The starting design is a 73-residue minibinder that lays its helix against Cmr3, a bacterial type III-B CRISPR module-associated protein. Nothing here is measured in a lab: the structures and the effect of every change are computed predictions.

Target: MMNWYSFEPADTLFFRGAQPMNIGENHTAAAEFPPPAQTIAGALRTAVLRQNNVSIGDYYLTPVNERIMSLIGSADRAAGFLVIGPLFRLGDAVFTPAPYSWFTDKRDTPKGNVRVYRSRPINNGLVVNSTGSLYWVKGEEGELETLGGRWILLSDLHSQKKEVHVKHLHDFFVDEPRTGIALEKNRRVRQHHIYSFTHARLRTGVSIVFGVDKDLPLAEEGILKLGAEQRFGIYRKISAIQTKHSNTGLYLSLSLVEGTKEANNAVVATGKVKYLGGWDMKKGFHKPMKGYFPPGSVFDKKLNGNFIEL

Starting binder: MKKGYELKQNEDRTVKIYEQNGKYYVEQFFKGKSIKKEEISKGQFKTLVKLAKNYAEIKKHKGARLSLFKEED

Predicted structure:
Amino acid sequence: MMNWYSFEPADTLFFRGAQPMNIGENHTAAAEFPPPAQTIAGALRTAVLRQNNVSIGDYYLTPVNERIMSLIGSADRAAGFLVIGPLFRLGDAVFTPAPYSWFTDKRDTPKGNVRVYRSRPINNGLVVNSTGSLYWVKGEEGELETLGGRWILLSDLHSQKKEVHVKHLHDFFVDEPRTGIALEKNRRVRQHHIYSFTHARLRTGVSIVFGVDKDLPLAEEGILKLGAEQRFGIYRKISAIQTKHSNTGLYLSLSLVEGTKEANNAVVATGKVKYLGGWDMKKGFHKPMKGYFPPGSVFDKKLNGNFIEL
Amino acid sequence: MKKGYELKQNEDRTVKIYEQNGKYYVEQFFKGKSIKKEEISKGQFKTLVKLAKNYAEIKKHKGARLSLFKEED
Repeated sequence: MMNWYSFEPADTLFFRGAQPMNIGENHTAAAEFPPPAQTIAGALRTAVLRQNNVSIGDYYLTPVNERIMSLIGSADRAAGFLVIGPLFRLGDAVFTPAPYSWFTDKRDTPKGNVRVYRSRPINNGLVVNSTGSLYWVKGEEGELETLGGRWILLSDLHSQKKEVHVKHLHDFFVDEPRTGIALEKNRRVRQHHIYSFTHARLRTGVSIVFGVDKDLPLAEEGILKLGAEQRFGIYRKISAIQTKHSNTGLYLSLSLVEGTKEANNAVVATGKVKYLGGWDMKKGFHKPMKGYFPPGSVFDKKLNGNFIEL
Repeated sequence: MKKGYELKQNEDRTVKIYEQNGKYYVEQFFKGKSIKKEEISKGQFKTLVKLAKNYAEIKKHKGARLSLFKEED
């Protein structure tokens, strides 16, 4: 049922809008990596079209093309498939966004083997642990901070261990800043015509992995154009990555989750909401800004989409 | 003097997170009546304030709110 793939970039990756330019603040702001699931879905649609010689203009001309378009969607029709992830893989180890409901001591180094305190919702109240207390017991003298925004080993997600393996986002890639200078034709140099944007280069041995809940008409290996500036890489079908069932009633988001009424009612732990706009390809204008919960957000109801059981 | 934060979670439940006489406390209320008061560390106070702020933000549509409070001894 679930088809898993790896993606290995040919070179760097770049995602539009991940390049704030501000002297003295952040010349390396590629904080939007890995690409969200909807970006991967778009790249997959393009790959399906290309591998099956389908143009959007010819989409209604044959029954085969209609069958493909019903699967991959269009501007007027939602895709018939779901992307799970993305996750990072290093060697045979797979890492997932850490739950925002998991905490560690603020004084600890936030990577390597890290002491974890797991919290759970209680009676629609403030969540601090599963015993019905408002706050945690052990480690209580120090200030705790969420593990959300970090990554943990997937096999540690359902372990009972007191320590889990934690990696920082930049343990998977390095920033490669790109800088340009613009000159006026009248020989006047403007000191503030410096353009900066940041590519991401995966570290050695790191790949991006993701699941697809349909059997797409794709070769088992091929080119996937992912990101801006004609970035691409090789995707390969891989052995299934196993996610375990649990009986906690909690669900972990693996990518952005739109802040619908249902999502807002179900969220119990999250980070800062991200506001994103988009381009409506059919109507030719920017979509309104929408709020999204970040990867690692925790929900107390099963929503449709990109979740695993916590 | 008690000085800190009050989280109204819903119509029935309120949590006060405060300092009094150099010590820190969390106190839970049900329908306006204190049902539990516990001394907490300064680190736990900071943690609970962060959690209360996040809770108020994500559950604002359900009437959750956080406010500052002071209360004479």

At one end, binder S41 and Q44 hydrogen bond to the backbone of the target's acidic E140–E143 loop, and binder K50 forms a salt bridge with target E143. In the middle, binder T47 and L51 meet a hydrophobic patch around target W136. At the far end, binder I58, K59 and H61 hold the target's N264–T270 stretch.

The first mutant is L48F, at a helix leucine that only grazes target L126 and Y135. Predicted affinity is retained from the starting design. The phenylalanine reaches target L134, so there seems to be room for a ring, but it brings no clear benefit and is not kept.

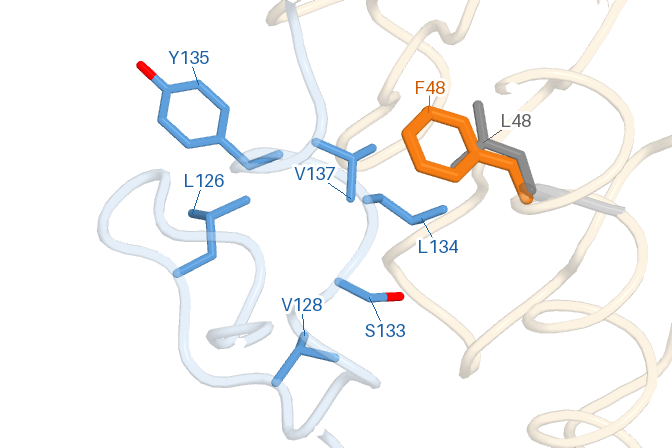
L48F near target L126, L134 and Y135, with the old side chain gray, the new one orange and target residues blue. Throughout, dashed lines are the polar contacts of just the one model drawn; only those that persist from model to model count as bonds in the text.

G43R+K62L changes a helix glycine beside target E141–E143 and a loop lysine that brushes target N265. The binder is predicted to show a large loss in affinity relative to the start. No reliable pose emerges. Arginine may crowd the acidic loop despite its favorable charge, though this pair cannot separate the two substitutions.

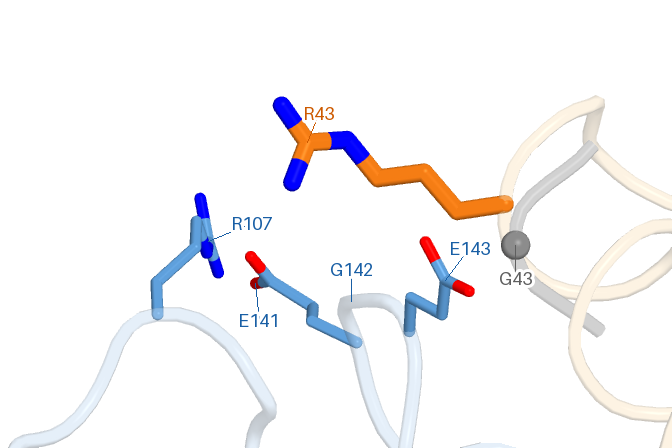
G43R beside target E141, G142 and E143.

L48F+I58E repeats the first substitution and replaces the helix isoleucine resting on target V267 and T270. There is reason to expect much weaker binding, and the binder's placement becomes uncertain. Since L48F alone is neutral, I58E is the likely cause: a carboxylate is costly to bury against nonpolar groups.

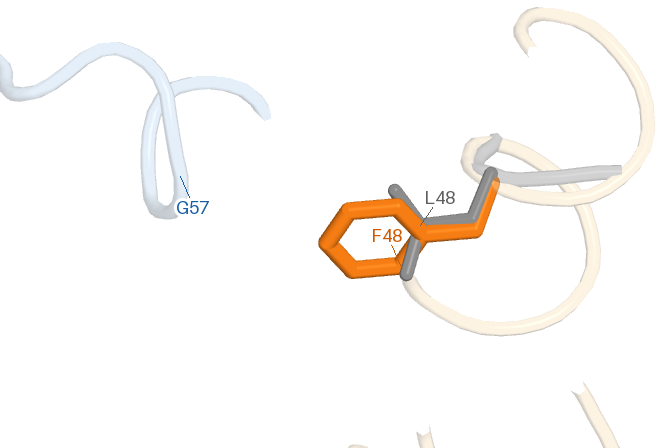
L48F with the old binder laid onto the new pose, and target G57 drawn.

G43A+L48S+K70D alters the two lightly engaged helix positions, 43 and 48, plus a loop lysine with no lasting target contact. Predicted affinity is sharply diminished versus the start. Without a dependable pose, one can only suggest that alanine crowds the acidic loop or that serine gives up useful hydrophobic surface.

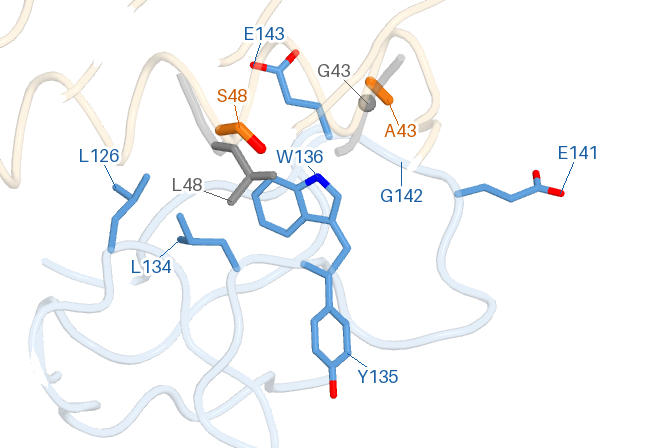
L48S and G43A with target L134–W136 and E141–E143.

V26Y+Q28F+K62S puts aromatics at two third-strand positions that lack steady target contacts, and shortens the lysine near target N265. The modelled binder shows about the same affinity as the start. Y26 skims target I122 and F28 lies against target N124, while binder H61 loses its hydrogen bond to target N265. These changes may cancel, and none is carried forward.

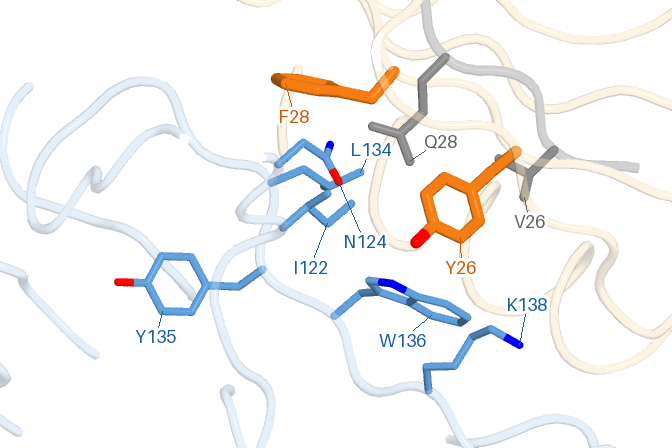
Q28F and V26Y near target I122 and N124.

Q44A+L48V+Y55F lies entirely in the helix, where Q44 bonds to the backbone of target E140, L48 makes little contact and Y55 leans on target G125. Binding is expected to be weaker than at the start. A44 and V48 both touch target W136, and F55 stays on target G125. Losing the glutamine's hydrogen bond is a plausible cost, although it is not isolated.

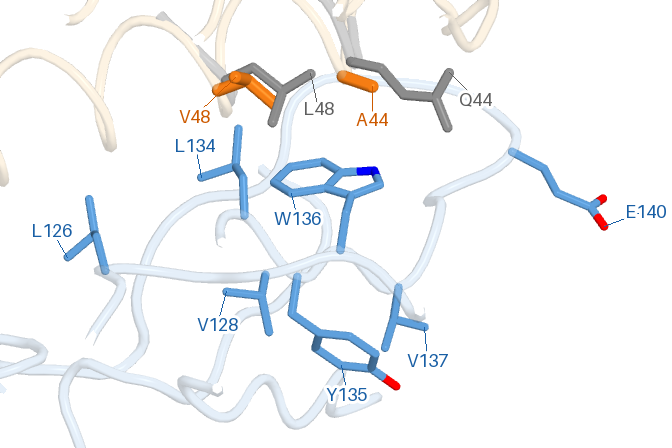
Q44A and L48V around target W136 and E140.

K46R swaps a helix lysine lying against target E143. Predicted affinity is essentially retained. Arginine adds a salt bridge to that glutamate, but an exposed ion pair often barely repays the water it displaces, and binder K50 already supplies one. The start remains the best design so far.

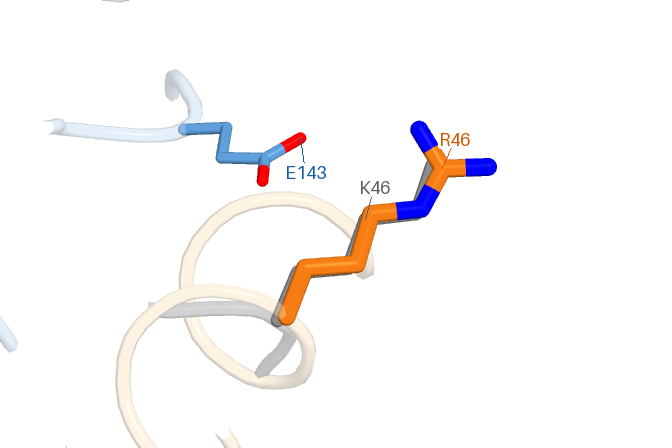
K46R beside target E143.

N10D+E38G+K46V changes that same lysine, a first-strand asparagine grazing target N124, and a fourth-strand glutamate with no steady partner on the target. The prediction is a loss in affinity relative to the start. V46 still touches target E143, while D10 and G38 make no lasting contact. The contacts explain little, though removing a positive charge near the acidic loop or putting glycine in a strand could hurt.

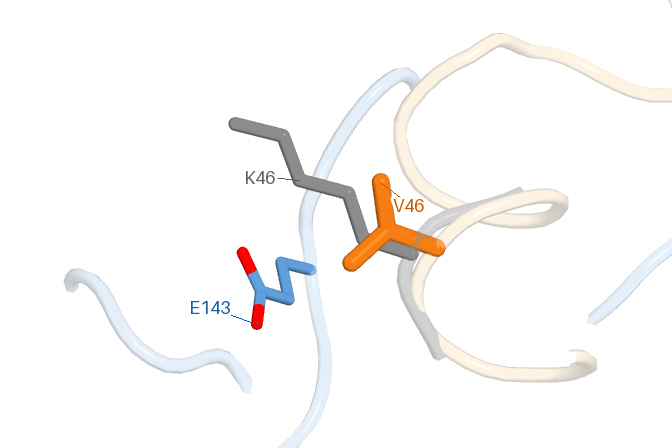
K46V beside target E143.

K36D+N54Q+I58L involves a fourth-strand lysine without steady contact, a helix asparagine just reaching target T270, and the isoleucine on target V267 and T270. There is reason to expect stronger binding, and this becomes the best design so far. Q54 hydrogen bonds to the backbone of target T270, L58 keeps the nonpolar contacts, and D36 brushes target N124. The pose also shifts, bringing binder Q28 and L48 onto target I122 and binder F30 onto target V127, while binder Q44 stops packing against target E140. Glutamine's longer reach and the newly engaged sheet may both help, but no single substitution can take the credit.

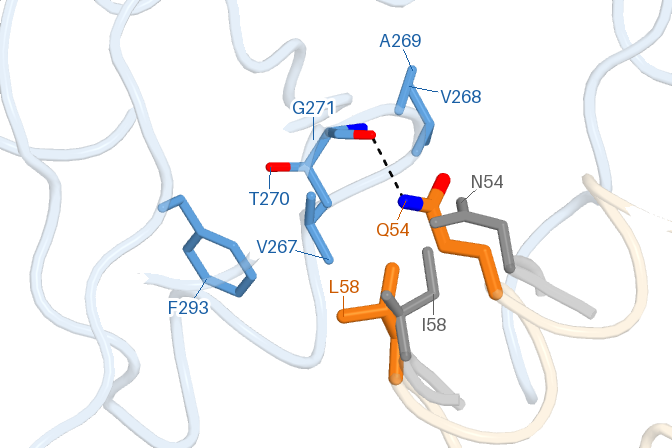
I58L and N54Q with target V267, T270 and G271.

On this new background comes Y55F alone. The tyrosine now lies along target T131–L134 and hydrogen bonds to the backbone of target G132. Predicted affinity improves, and the substitution is kept. The ring stays on target G132–L134 without that bond, and binder Q44 gains one to the backbone of target K138. The site apparently needs the ring more than the hydroxyl. In the earlier triple mutant, the different pose or the accompanying substitutions may have hidden this benefit.

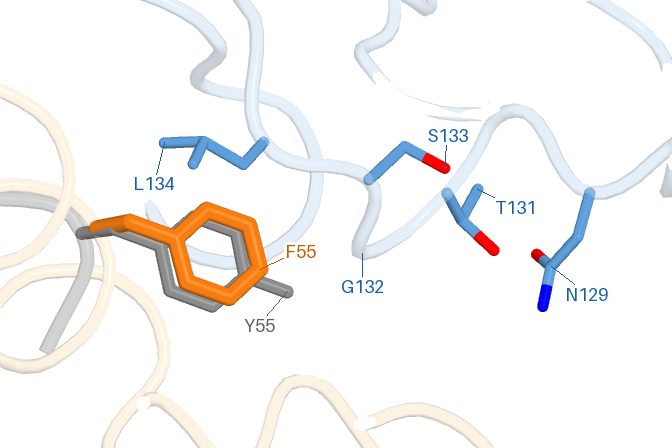
Y55F against target G132, S133 and L134.

Q44Y+Q54S replaces two helix glutamines, the first bonded to the backbone of target K138 and E140, the second to that of target T270. The binder is predicted to lose a great deal of affinity relative to the best design so far. It finds no convincing pose. Serine is probably too short, and tyrosine the wrong shape, to reproduce those bonds, though their shares are unknown.

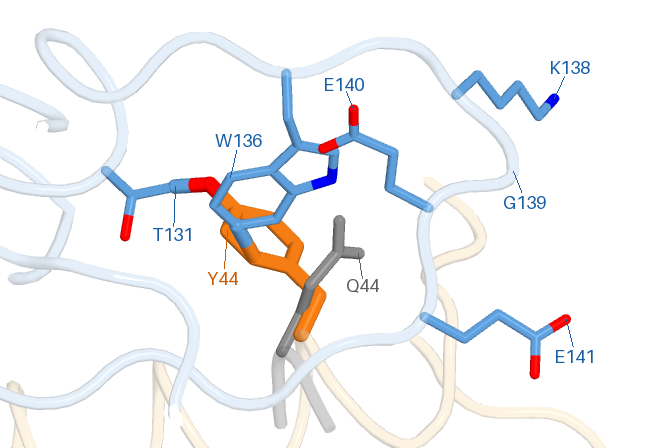
Q44Y near target K138 and E140.

Q9F+G43I+L51R changes a first-strand glutamine lightly touching target I122 and G132–L134, the glycine by the acidic loop, and the helix leucine seated on target F103 and W136. Binding is expected to be far weaker, with no trustworthy placement. Forcing a charge into the aromatic patch and adding bulk at position 43 are both reasonable suspects.

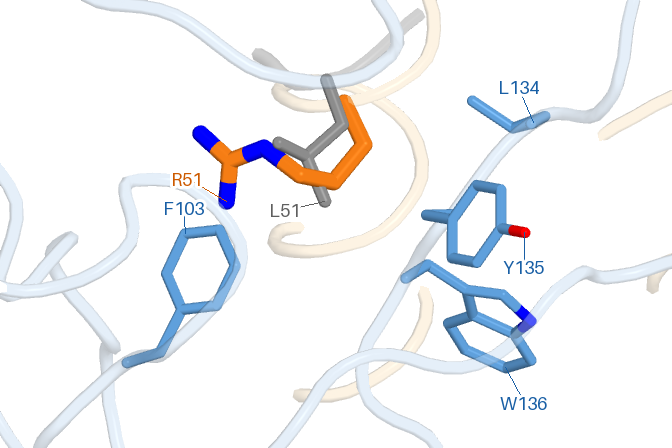
L51R near target F103 and W136.

L51F changes only that leucine on target F103 and W136. Predicted affinity is greatly diminished versus the best design so far. The phenylalanine contacts target F103 and L126 but leaves target W136, and binder Q44 loses its bond to target K138. Being hydrophobic is apparently not enough here, since the site seems to select leucine's size and shape.

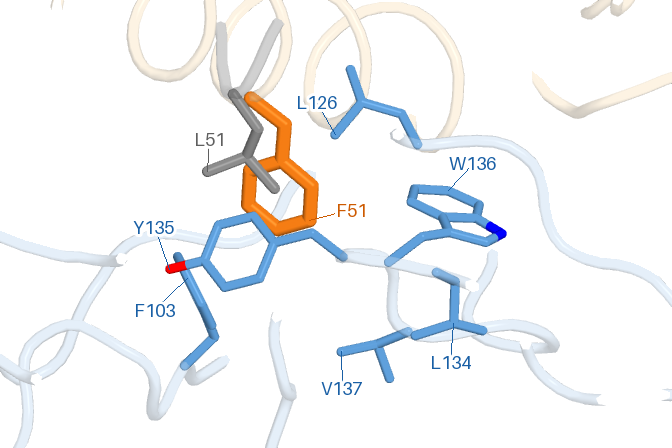
L51F among target F103, L126 and W136.

E39K+Q44H+L58A alters a fourth-strand glutamate grazing target K138, the glutamine bonded to target K138 and E140, and the leucine on target V267 and T270. A large loss in affinity is predicted, and the pose is unresolved. Histidine may miss the backbone bonds, alanine may leave a gap, and lysine may repel target K138.

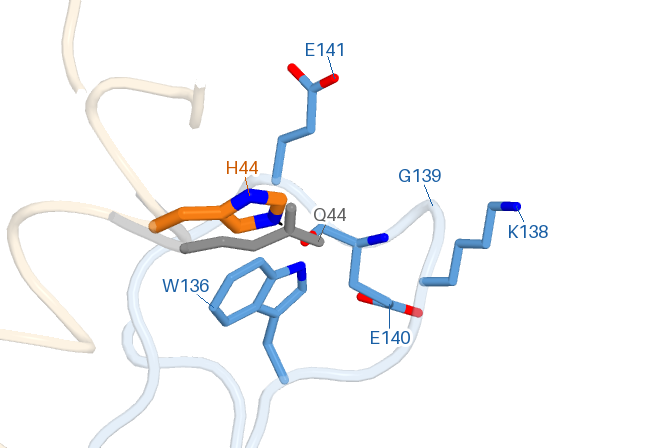
Q44H beside target K138, G139 and E140.

R13F+K62L replaces a second-strand arginine lying on target N123 and V127, and the loop lysine skimming target T131 and N265. There is reason to expect stronger binding, and both substitutions join the best design so far. F13 rests on target V127, while L62 makes only glancing contact with target N265. A nonpolar ring suits valine, which is a plausible explanation, but neither change is tested alone. K62L's presence here also points to G43R as the trouble in their earlier pairing.

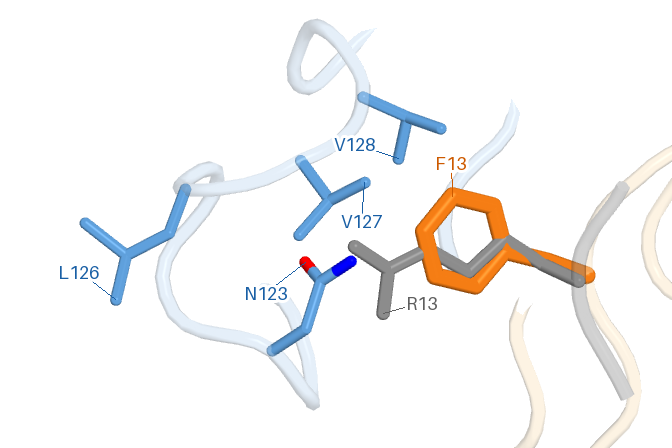
R13F near target N123 and V127.

G43D+T47F changes the glycine beside target E141–E143 and the helix threonine that touches target L144 and bonds to its backbone. Predicted affinity falls steeply versus the best design so far. D43 presses on target G142 and E143, and F47 contacts target F103, W136 and L144 but cannot make threonine's hydrogen bond. Binder S41 loses its hold on target E141, and binder F30 leaves target V127. The added bulk seems to displace existing contacts, and aspartate is a poor match for an acidic loop.

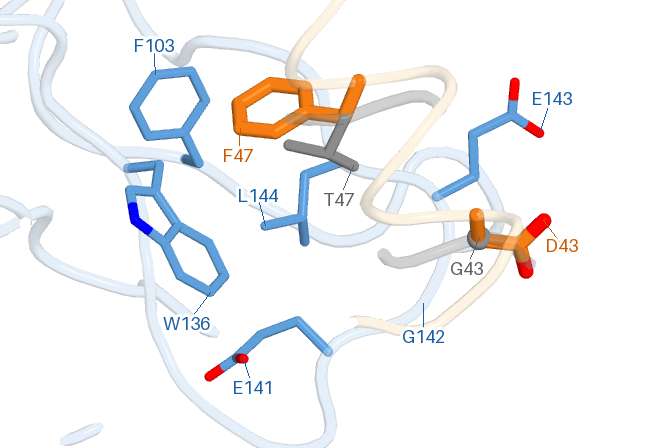
T47F and G43D with target F103, W136 and E141–L144.

G43Y changes only the glycine that grazes target E141–E143. The modelled binder shows a large loss in affinity. Tyrosine lies against that stretch, but binder S41 again loses both its packing and its hydrogen bond with target E141. Every mutant replacing G43 fares far worse, which suggests that the absence of a side chain lets the target loop come close.

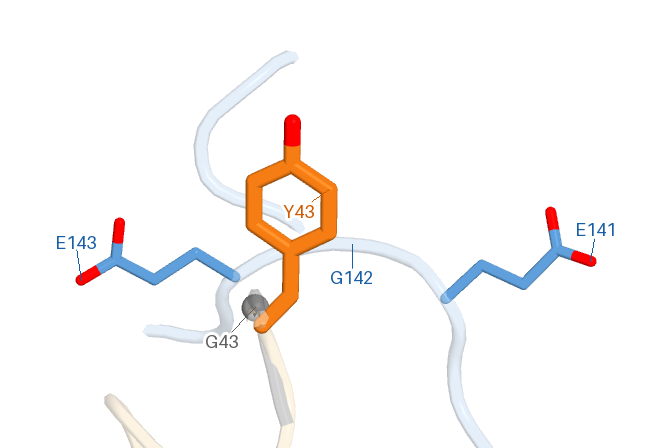
G43Y against target E141, G142 and E143.

The best design overall is R13F+K36D+N54Q+Y55F+I58L+K62L. It is predicted to bind far better than the start, with a confidently modelled interface.

Final binder: MKKGYELKQNEDFTVKIYEQNGKYYVEQFFKGKSIDKEEISKGQFKTLVKLAKQFAELKKHLGARLSLFKEED

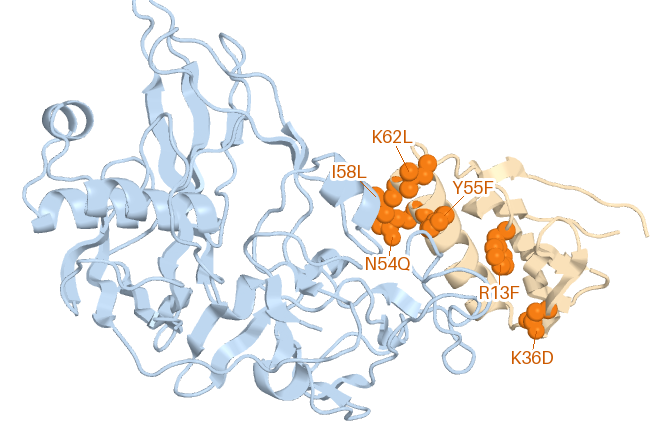
The whole final complex, with the target pale blue, the binder pale orange and side chains that differ from the start as orange spheres.

For this target, the predictions favor a helix whose polar side chains reach exposed backbone. Binder Q44, T47 and the preceding S41 bond to the target's K138–L144 stretch, and binder Q54 and K59 to its N264–T270 stretch, while binder K50 pairs with target E143. Among these sit closely fitted hydrophobic residues: leucine at 51 on target F103 and W136, leucine at 48 on target W136, phenylalanine at 55 on target S133 and L134, and a branched aliphatic at 58 on target V267 and T270. The sheet adds a second surface, with binder F13 and F30 on target V127, binder V15 and Q28 on target I122, binder L7 and Q9 on target L134, and binder E38 paired with target K138.

The predictions also favor keeping glycine at binder position 43 and avoiding an aromatic ring at 51. Less certainly, because the evidence comes from combined substitutions, they argue against charge at 51 or 58, a small residue at 58, and trading the backbone hydrogen bonds at 44, 47 or 54 for side chains that cannot make them.